# Designing a minibinder against protein-L-isoaspartate O-methyltransferase

Target, protein-L-isoaspartate O-methyltransferase: MGSKELIKRLKEEGWLKTPRIIKAFQQIDRSIFLPDELKRFAWVDEPLPIGRGQTISAPHMVARMTELLRPGRQDKVLEVGAGSGYQAAILSKLVKEVITIELEPELAKRARENLKKAGCRNVRVLQGDGSKGYPEEAPYDKIIVTCACPEIPEELVRQLKEGGRIVIPVGGPGYQVLTLGIKEKGKLRLERYGACVFVPLRH

Starting binder, 70 residues: MSALDRFGELLAARRAAKSPEERQAIAEEIRELFRANGIFDEKEFDDAMTSDQGRVEMFEELLKIERANQ

Predicted starting complex, target first:
């Protein structure tokens, strides 16, 4: 299955809807973000291992989270959990800049290398505890969390702009609910979008 | 075709399947693939196939085999 076939299927199944987002998926070669032995599975709609107990999300989950985030051309976006860099690469085609935080130093290094290879010049990969956000560049128009949290970290809510969106898997190990938060009058209004499984956010 | 390649094909076919019977037949082919490679305890197979993390672990096990054969 090639990239065109996968993208067609993601559209037919309702995961990809917005023309700009579809174009971003067409522009980013997912194989860049995979270990060499797994590159031939870039266009299989599955999560794949990337080492150190970590996972690249399935294409449909990346699409789902990107659509919920509603990225704008002038957005400053915070990502928590860089992983391979793939989600950040998709966002790099859609927004002004991406700041992404990765706890694991080897993954942070690999994400930087992958993003450079993919030509993504508006992404900064920082090593650190993503639950604290990155206040030095706050506030953010959008926040996306690609690891499981038992609850939405208050630091992320504080660093989100009024009217901004946070997309985050909320729940315990092995079971989370994909959650959209929209900041209204200093608080999040929450919408829940179904079960998911992400690796836990670590500190 | 390697076991890793075959697993990828079967997962794609399983996702495209239109009936419970077709999905079950593909699940049995995946079970036989892993059994032939000595990778999984059959008691845990059904649980592994129903979760994203389980399928990631299945990819990891086949990846180990591919690396060992190189």
């Amino acid at each position: 299955m090639g990239s065109k076939e996968l993208i067609k299927r993601l559209k037919e199944e309702g995961w990809l809807k917005t023309p700009r987002i579809i174009k971003a998926f067409q522009q980013i070669d997912r194989s860049i973000f995979l270990p060499d032995e797994l590159k031939r599975f870039a266009w299989v709609d599955e999560p794949l291992p990337i080492g150190r107990g970590q996972t690249i999300s399935a294409p449909h989950m990346v699409a789902r989270m990107t659509e919920l985030l509603r990225p704008g051309r002038q957005d400053k976006v915070l990502e928590v959990g860089a992983g391979s860099g793939y989600q950040a690469a998709i966002l790099s085609k859609l927004v002004k800049e991406v700041i992404t935080i990765e706890l694991e130093p080897e993954l942070a290094k690999r994400a930087r290398e992958n993003l450079k290879k993919a030509g993504c010049r508006n992404v900064r990969v920082l090593q650190g505890d993503g639950s604290k956000g990155y206040p030095e560049e706050a506030p953010y128009d959008k926040i996306i969390v690609t690891c499981a949290c038992p609850e939405i970290p208050e630091e992320l809510v504080r660093q989100l702009k009024e009217g901004g969106r946070i997309v985050i898997p909320v729940g315990g190990p092995g079971y989370q609910v994909l959650t959209l938060g929209i900041k209204e009058k200093g608080k999040l209004r929450l919408e829940r979008y179904g079960a998911c499984v992400f690796v836990p956010l670590r500190h | 075709m390697s076991a890793l390649d075959r697993f990828g094909e079967l997962l794609a076919a399983r996702r495209a399947a239109k009936s419970p019977e077709e999905r079950q037949a593909i699940a049995e082919e995946i079970r036989e693939l892993f059994r032939a490679n000595g990778i999984f305890d059959e008691k845990e197979f059904d649980d592994a196939m129903t979760s994203d993390q389980g399928r990631v672990e299945m990819f990891e096990e086949l990846l180990k085999i591919e690396r060992a054969n190189q």

The site on the target combines nonpolar side chains (F41, P47, L48, P49) with charged ones (E37, R40, D45, E46), and the binder meets it with helices 1 and 4. All structures and binding outcomes here come from computational prediction, with no experimental measurement behind them.

Mutations always refer to the binder. Each variant is built from, and compared with, the parent sequence, meaning the best design up to that point.

## Variant 1

Q: Binder E60, in helix 4, lies against target P49. What does E60I do?

A: Predicted affinity rises, and E60I enters the parent sequence. I60 also rests on P49, and a hydrocarbon side chain probably suits the nonpolar proline ring better than a charged one. The gain comes even though binder L4 and L63 lose touch with target L38, and binder R67 stops leaning on target E37.

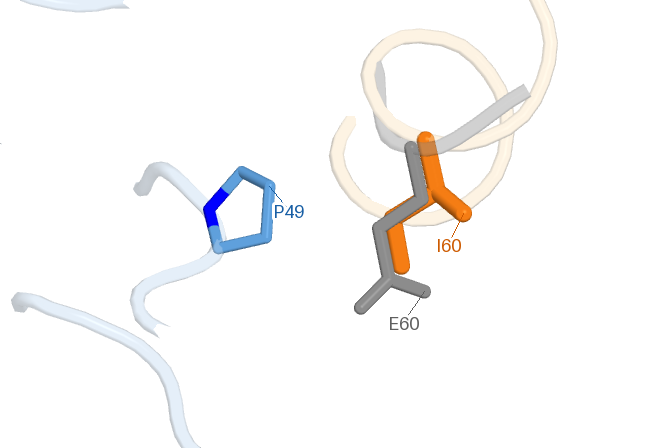
E60I beside target P49, with the old side chain in gray, the new one in orange and target residues in blue. Dashes in these pictures mark polar contacts in a single prediction; the text follows the consensus of the predictions, so the two can differ.

## Variant 2

Q: Binder F7 (helix 1) and E61 (helix 4) have no lasting contact with the target, while Q53 (helix 4) grazes target T55. How does F7Y+Q53R+E61I fare?

A: It ranks better, and all three mutations are carried forward. None of the new side chains engages the target consistently, so the contacts do not explain the gain, and no single mutation can be credited.

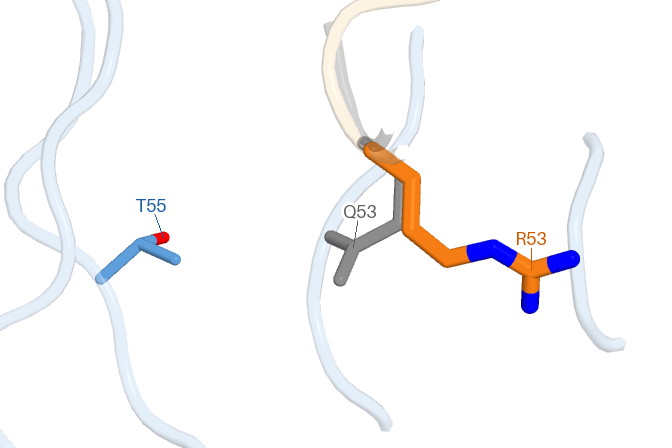
Q53R, shown with target T55.

## Variant 3

Q: Binder R15, in helix 1, lies against target D45, hydrogen-bonds to its backbone and forms a salt bridge with target E46. Binder F45 (helix 3) and R53 make no regular target contact. What follows from R15N+F45H+R53E?

A: The variant is expected to reduce affinity and is set aside. N15 hydrogen-bonds to target E46 but lacks the bond to D45. E53 reaches target V197, and H45 stays out of the interface. Weaker anchoring at position 15 or the charge reversal at 53 could be responsible.

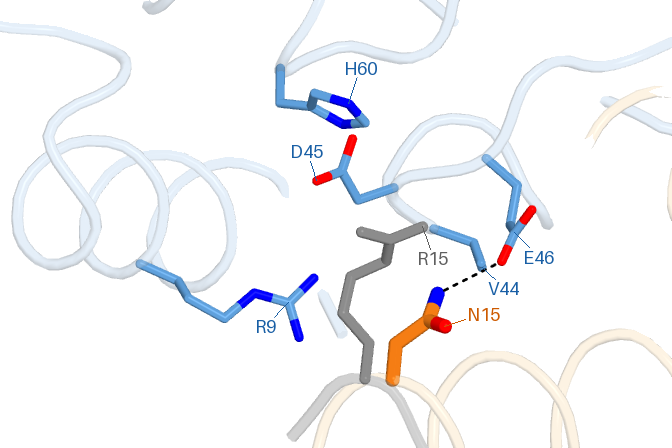
R15N, with target R9, V44, D45, E46 and H60.

## Variant 4

Q: In helix 1, binder D5 forms a salt bridge with target R40, and A16 brushes target R9. Binder F59, in helix 4, covers target F41, L48 and P49. What is the effect of D5N+A16G+F59L?

A: The modelled interface deteriorates sharply. N5 keeps only a hydrogen bond and side-chain contact with R40, L59 no longer reaches L48, and binder L11 loses target E46. G16 still skims R9, but glycine tends to destabilize helices. A lost charge pair, thinner nonpolar cover and a looser helix may each contribute.

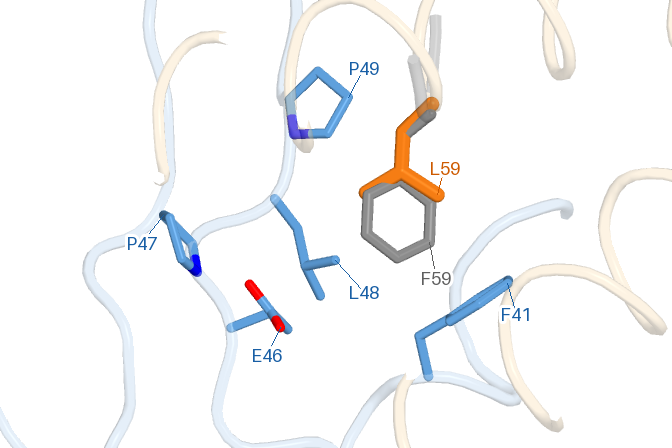
F59L, with target F41, E46, P47, L48 and P49.

## Variant 5

Q: Binder D5 pairs with target R40, while binder R15 and R55 (helix 4) both form salt bridges with target E46. How does D5Y+R15Q+R55L compare with the parent sequence?

A: It ranks far worse, and the prediction finds no reliable binding arrangement. There are no new contacts to interpret, but removing charged partners of R40 and E46 together is a plausible cause.

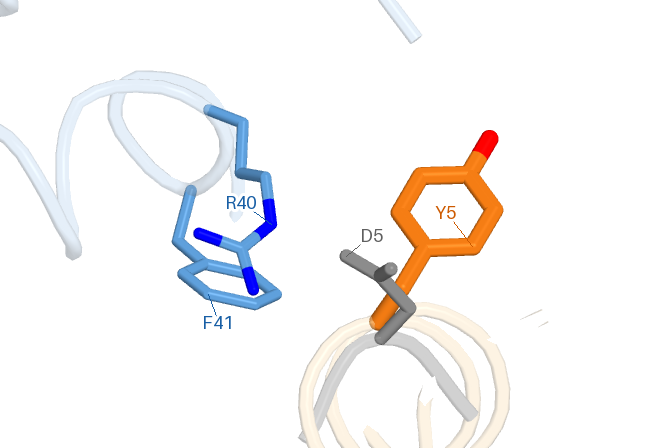
D5Y near target R40 and F41, with the variant laid onto the earlier design's pose.

## Variant 6

Q: Binder R15 links to the backbone of target D45 and the carboxylate of target E46. What happens with R15Y alone?

A: Predicted affinity falls steeply. Y15 lies against target M1, L6, R9, E13 and D45, and a hydrogen bond involving the backbone forms with R9. Both original polar links are gone, however. Broader contact apparently cannot make up for losing those specific bonds to the acidic loop.

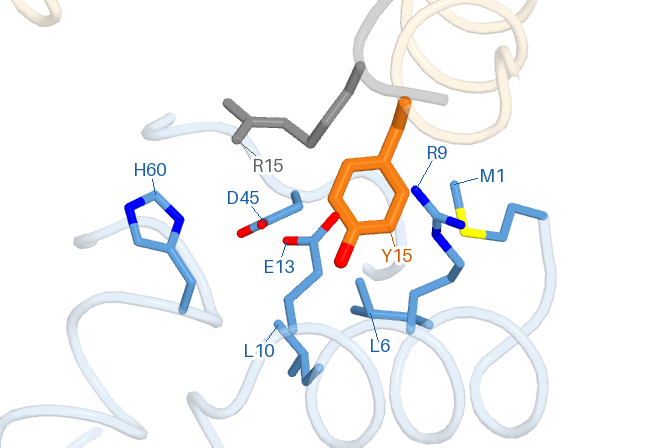
R15Y among target M1, L6, R9, L10, E13, D45 and H60.

## Variant 7

Q: Binder R15 engages target D45 and E46, I60 sits on target P49, and R67 (helix 4) forms a salt bridge with target E37. What does R15E+I60T+R67S do?

A: It is expected to reduce affinity greatly. E15 keeps a bond to the D45 backbone and meets target M1 and R9, but loses E46, which binder R14 now pairs with. T60 hardly reaches P49, and S67 lets go of E37. Placing an acid beside an acidic loop while weakening two other anchors probably accounts for the drop.

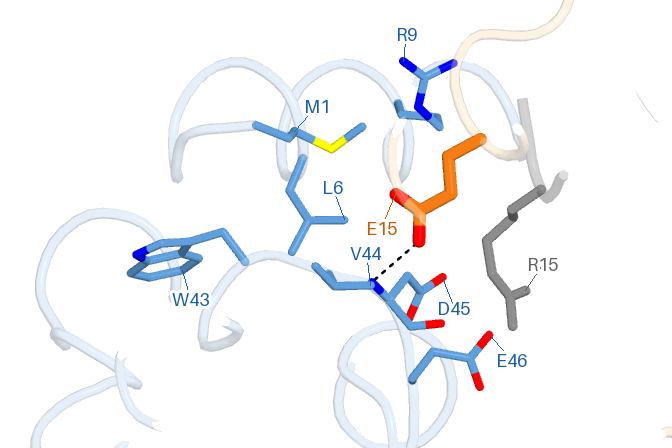
R15E, with target M1, L6, R9, W43, V44, D45 and E46.

## Variant 8

Q: Binder Y7 and A13, both in helix 1, have no consistent target partner, and I60 touches target P49. Where does Y7F+A13E+I60E rank?

A: It ranks worse than the parent sequence. Binder F7 and E13 stay clear of the target, and E60 still meets P49. The result fits the preference for isoleucine in variant 1, although the other two mutations may share the blame.

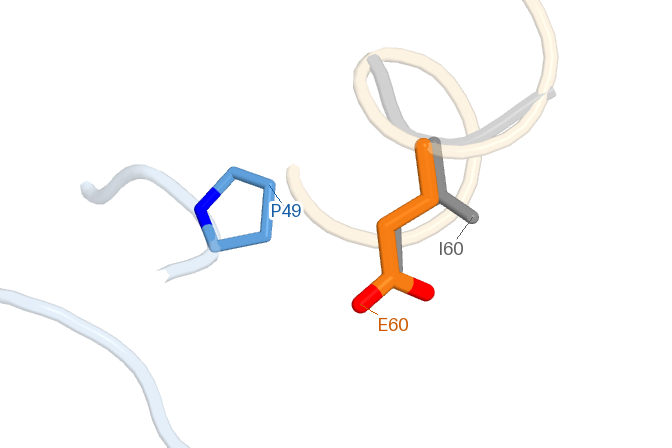
I60E next to target P49.

## Variant 9

Q: Binder R15 bonds to target D45 and E46, whereas binder E44 and F45, in helix 3, lie outside the interface. What comes of R15N+E44Q+F45H?

A: The modelled interface improves, and these mutations join the parent sequence. N15 hydrogen-bonds to both the D45 backbone and E46, suggesting that a neutral amide can serve here without a salt bridge. Binder Q44 and H45 make no sustained target contact.

Variant 3 also contains R15N+F45H yet ranks worse. The difference therefore lies in keeping R53, adding E44Q, or both, and asparagine alone cannot be credited.

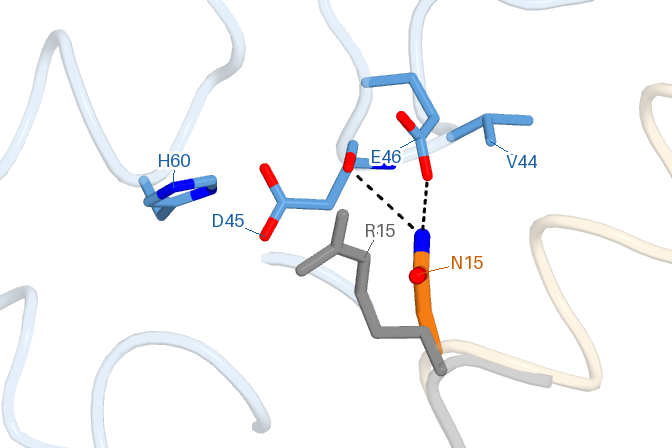
R15N, with target V44, D45, E46 and H60.

## Variant 10

Q: Along helix 4, binder D52 touches target P47 and lies near the like-charged target E46. Binder L63 leans on target E37, and E66 forms a salt bridge with target R40. What is predicted for D52N+L63Y+E66I?

A: A large fall in affinity is predicted, with no dependable placement of the binder. Any relief of repulsion at position 52 may be outweighed by losing the R40 salt bridge or by the bulk of tyrosine at 63.

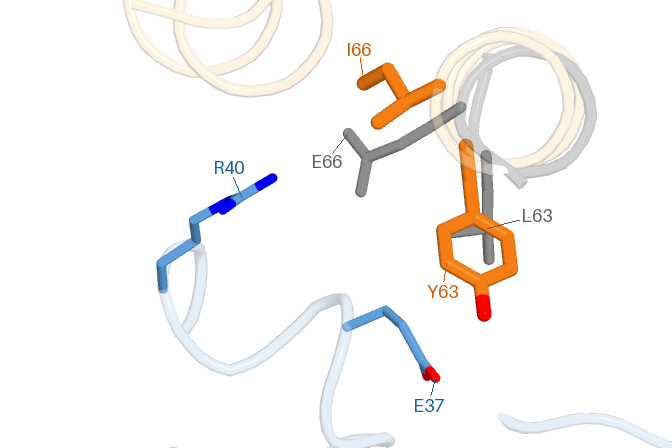
L63Y and E66I, with target E37 and R40.

## Variant 11

Q: In helix 1, binder L4 contacts target F41 and L11 contacts target E46. Binder D52 sits against target P47. How does L4I+L11H+D52L perform?

A: It ranks far worse, and its position on the target is uncertain. Branching nearer the backbone at 4 and a polar ring at 11 could disturb how helix 1 fits. As in variant 10, removing the D52 charge does not rescue the combination, though its own effect is unknown.

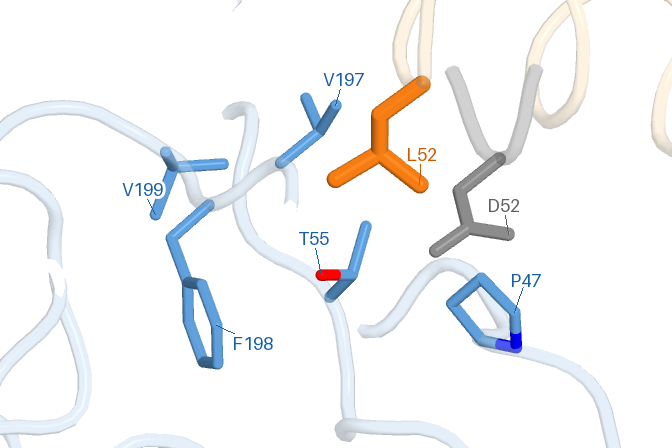
D52L, with target P47, T55, V197, F198 and V199.

## Variant 12

Q: Binder V56, in helix 4, nestles against target P47, P49 and T55. What does the single mutation V56H change?

A: The modelled interface deteriorates markedly. H56 keeps those neighbours, adds target L48 and hydrogen-bonds to T55, so the contacts alone would suggest a gain. The likely cost is fitting a larger, polar ring into a mostly nonpolar spot that suits valine.

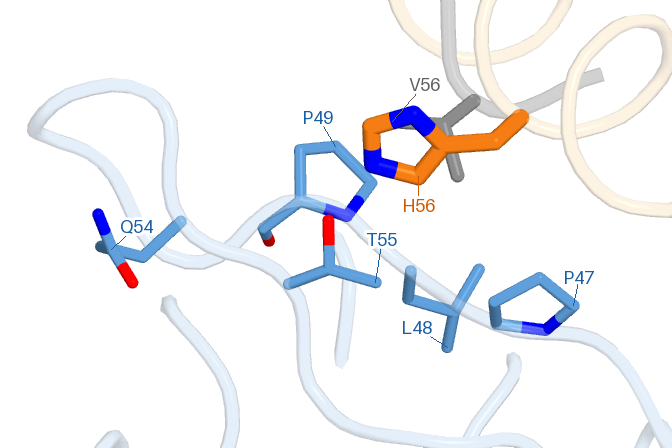
V56H among target P47, L48, P49, Q54 and T55.

## Variant 13

Q: Binder N15 hydrogen-bonds to target E46 and the backbone of target D45. Binder F34 (helix 2) and Q44 have no persistent target contact. What results from N15H+F34L+Q44L?

A: Predicted affinity falls. H15 makes the same hydrogen bonds, and neither leucine engages the target, so the contacts leave the decline unexplained. An effect on the binder's own fold is possible.

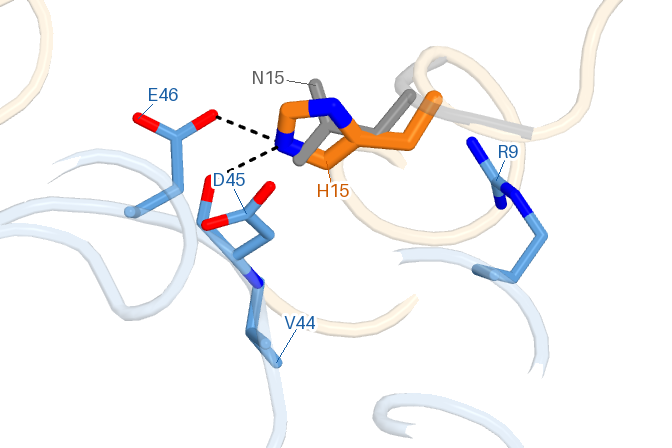
N15H, with target R9, V44, D45 and E46.

## Variant 14

Q: Binder L11 rests against target E46, A16 lightly touches target R9, and V56 meets target P47, P49 and T55. How does L11F+A16R+V56T turn out?

A: The variant is expected to reduce affinity substantially, and no trustworthy complex emerges. Threonine is about the size of valine but adds polarity, which may be unwelcome here, as variant 12 suggests. Extra bulk at 11 or a positive charge near target R9 could equally be at fault.

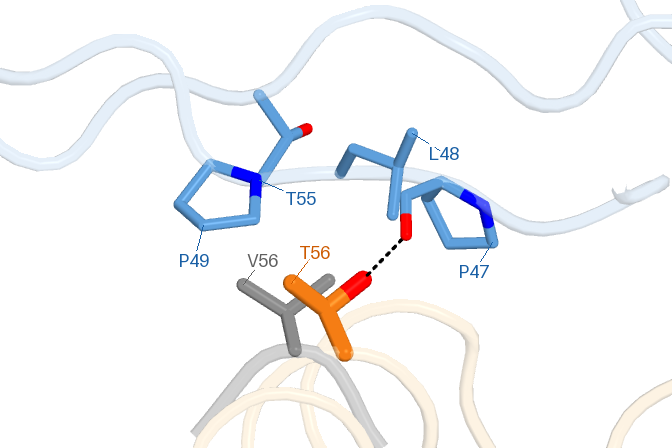
V56T, with target P47, L48, P49 and T55.

## Variant 15

Q: Binder L11 and R55 both contact target E46, R55 through a salt bridge, and binder R67 pairs with target E37. What is the outcome of L11E+R55M+R67K?

A: It ranks far worse, without a well-defined binding mode. The mutations put a negative charge where L11 meets E46 and remove that glutamate's positive partner, probably a poor combination. R67K conserves charge, but its effect cannot be separated from the others.

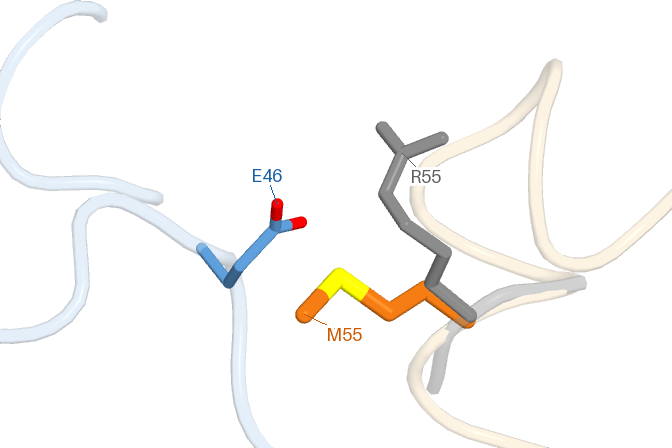
R55M near target E46, with the variant laid onto the earlier design's pose.

## The best design and what the target wants

The best design is variant 9, which carries F7Y+R15N+E44Q+F45H+Q53R+E60I+E61I. It ranks far better than the starting binder, and its interface is predicted with confidence.

Final sequence: MSALDRYGELLAARNAAKSPEERQAIAEEIRELFRANGIFDEKQHDDAMTSDRGRVEMFIILLKIERANQ

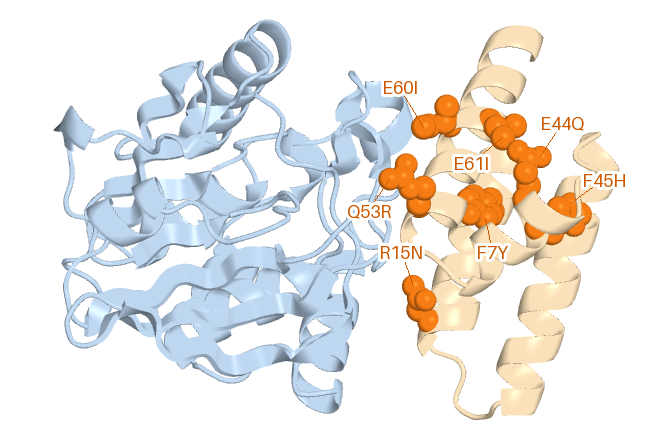
The final complex, with the target in pale blue, the binder in pale orange and side chains that differ from the start as orange spheres.

The predictions favor a nonpolar centre on helix 4: compact V56 against target P47, P49 and T55, aromatic F59 over F41, L48 and P49, and I60 on P49. Binder L4, L11 and L63 add contact with target F41, E46 and E37, respectively. Single mutations support the choices at 56 and 60, while the evidence for the others comes from combinations.

Around this centre, the predictions favor complementary charges: binder D5 and E66 for target R40, R55 for target E46, and R67 for target E37. Binder position 15 appears to need a hydrogen-bond donor, such as asparagine or arginine, that reaches both the D45 backbone and E46.

They disfavor tyrosine at 15, histidine at 56 and glutamate at 60, along with combinations that break salt bridges or add acids near target E46. Additional contacts do not by themselves raise predicted affinity, and mutations outside the interface can also shift the ranking.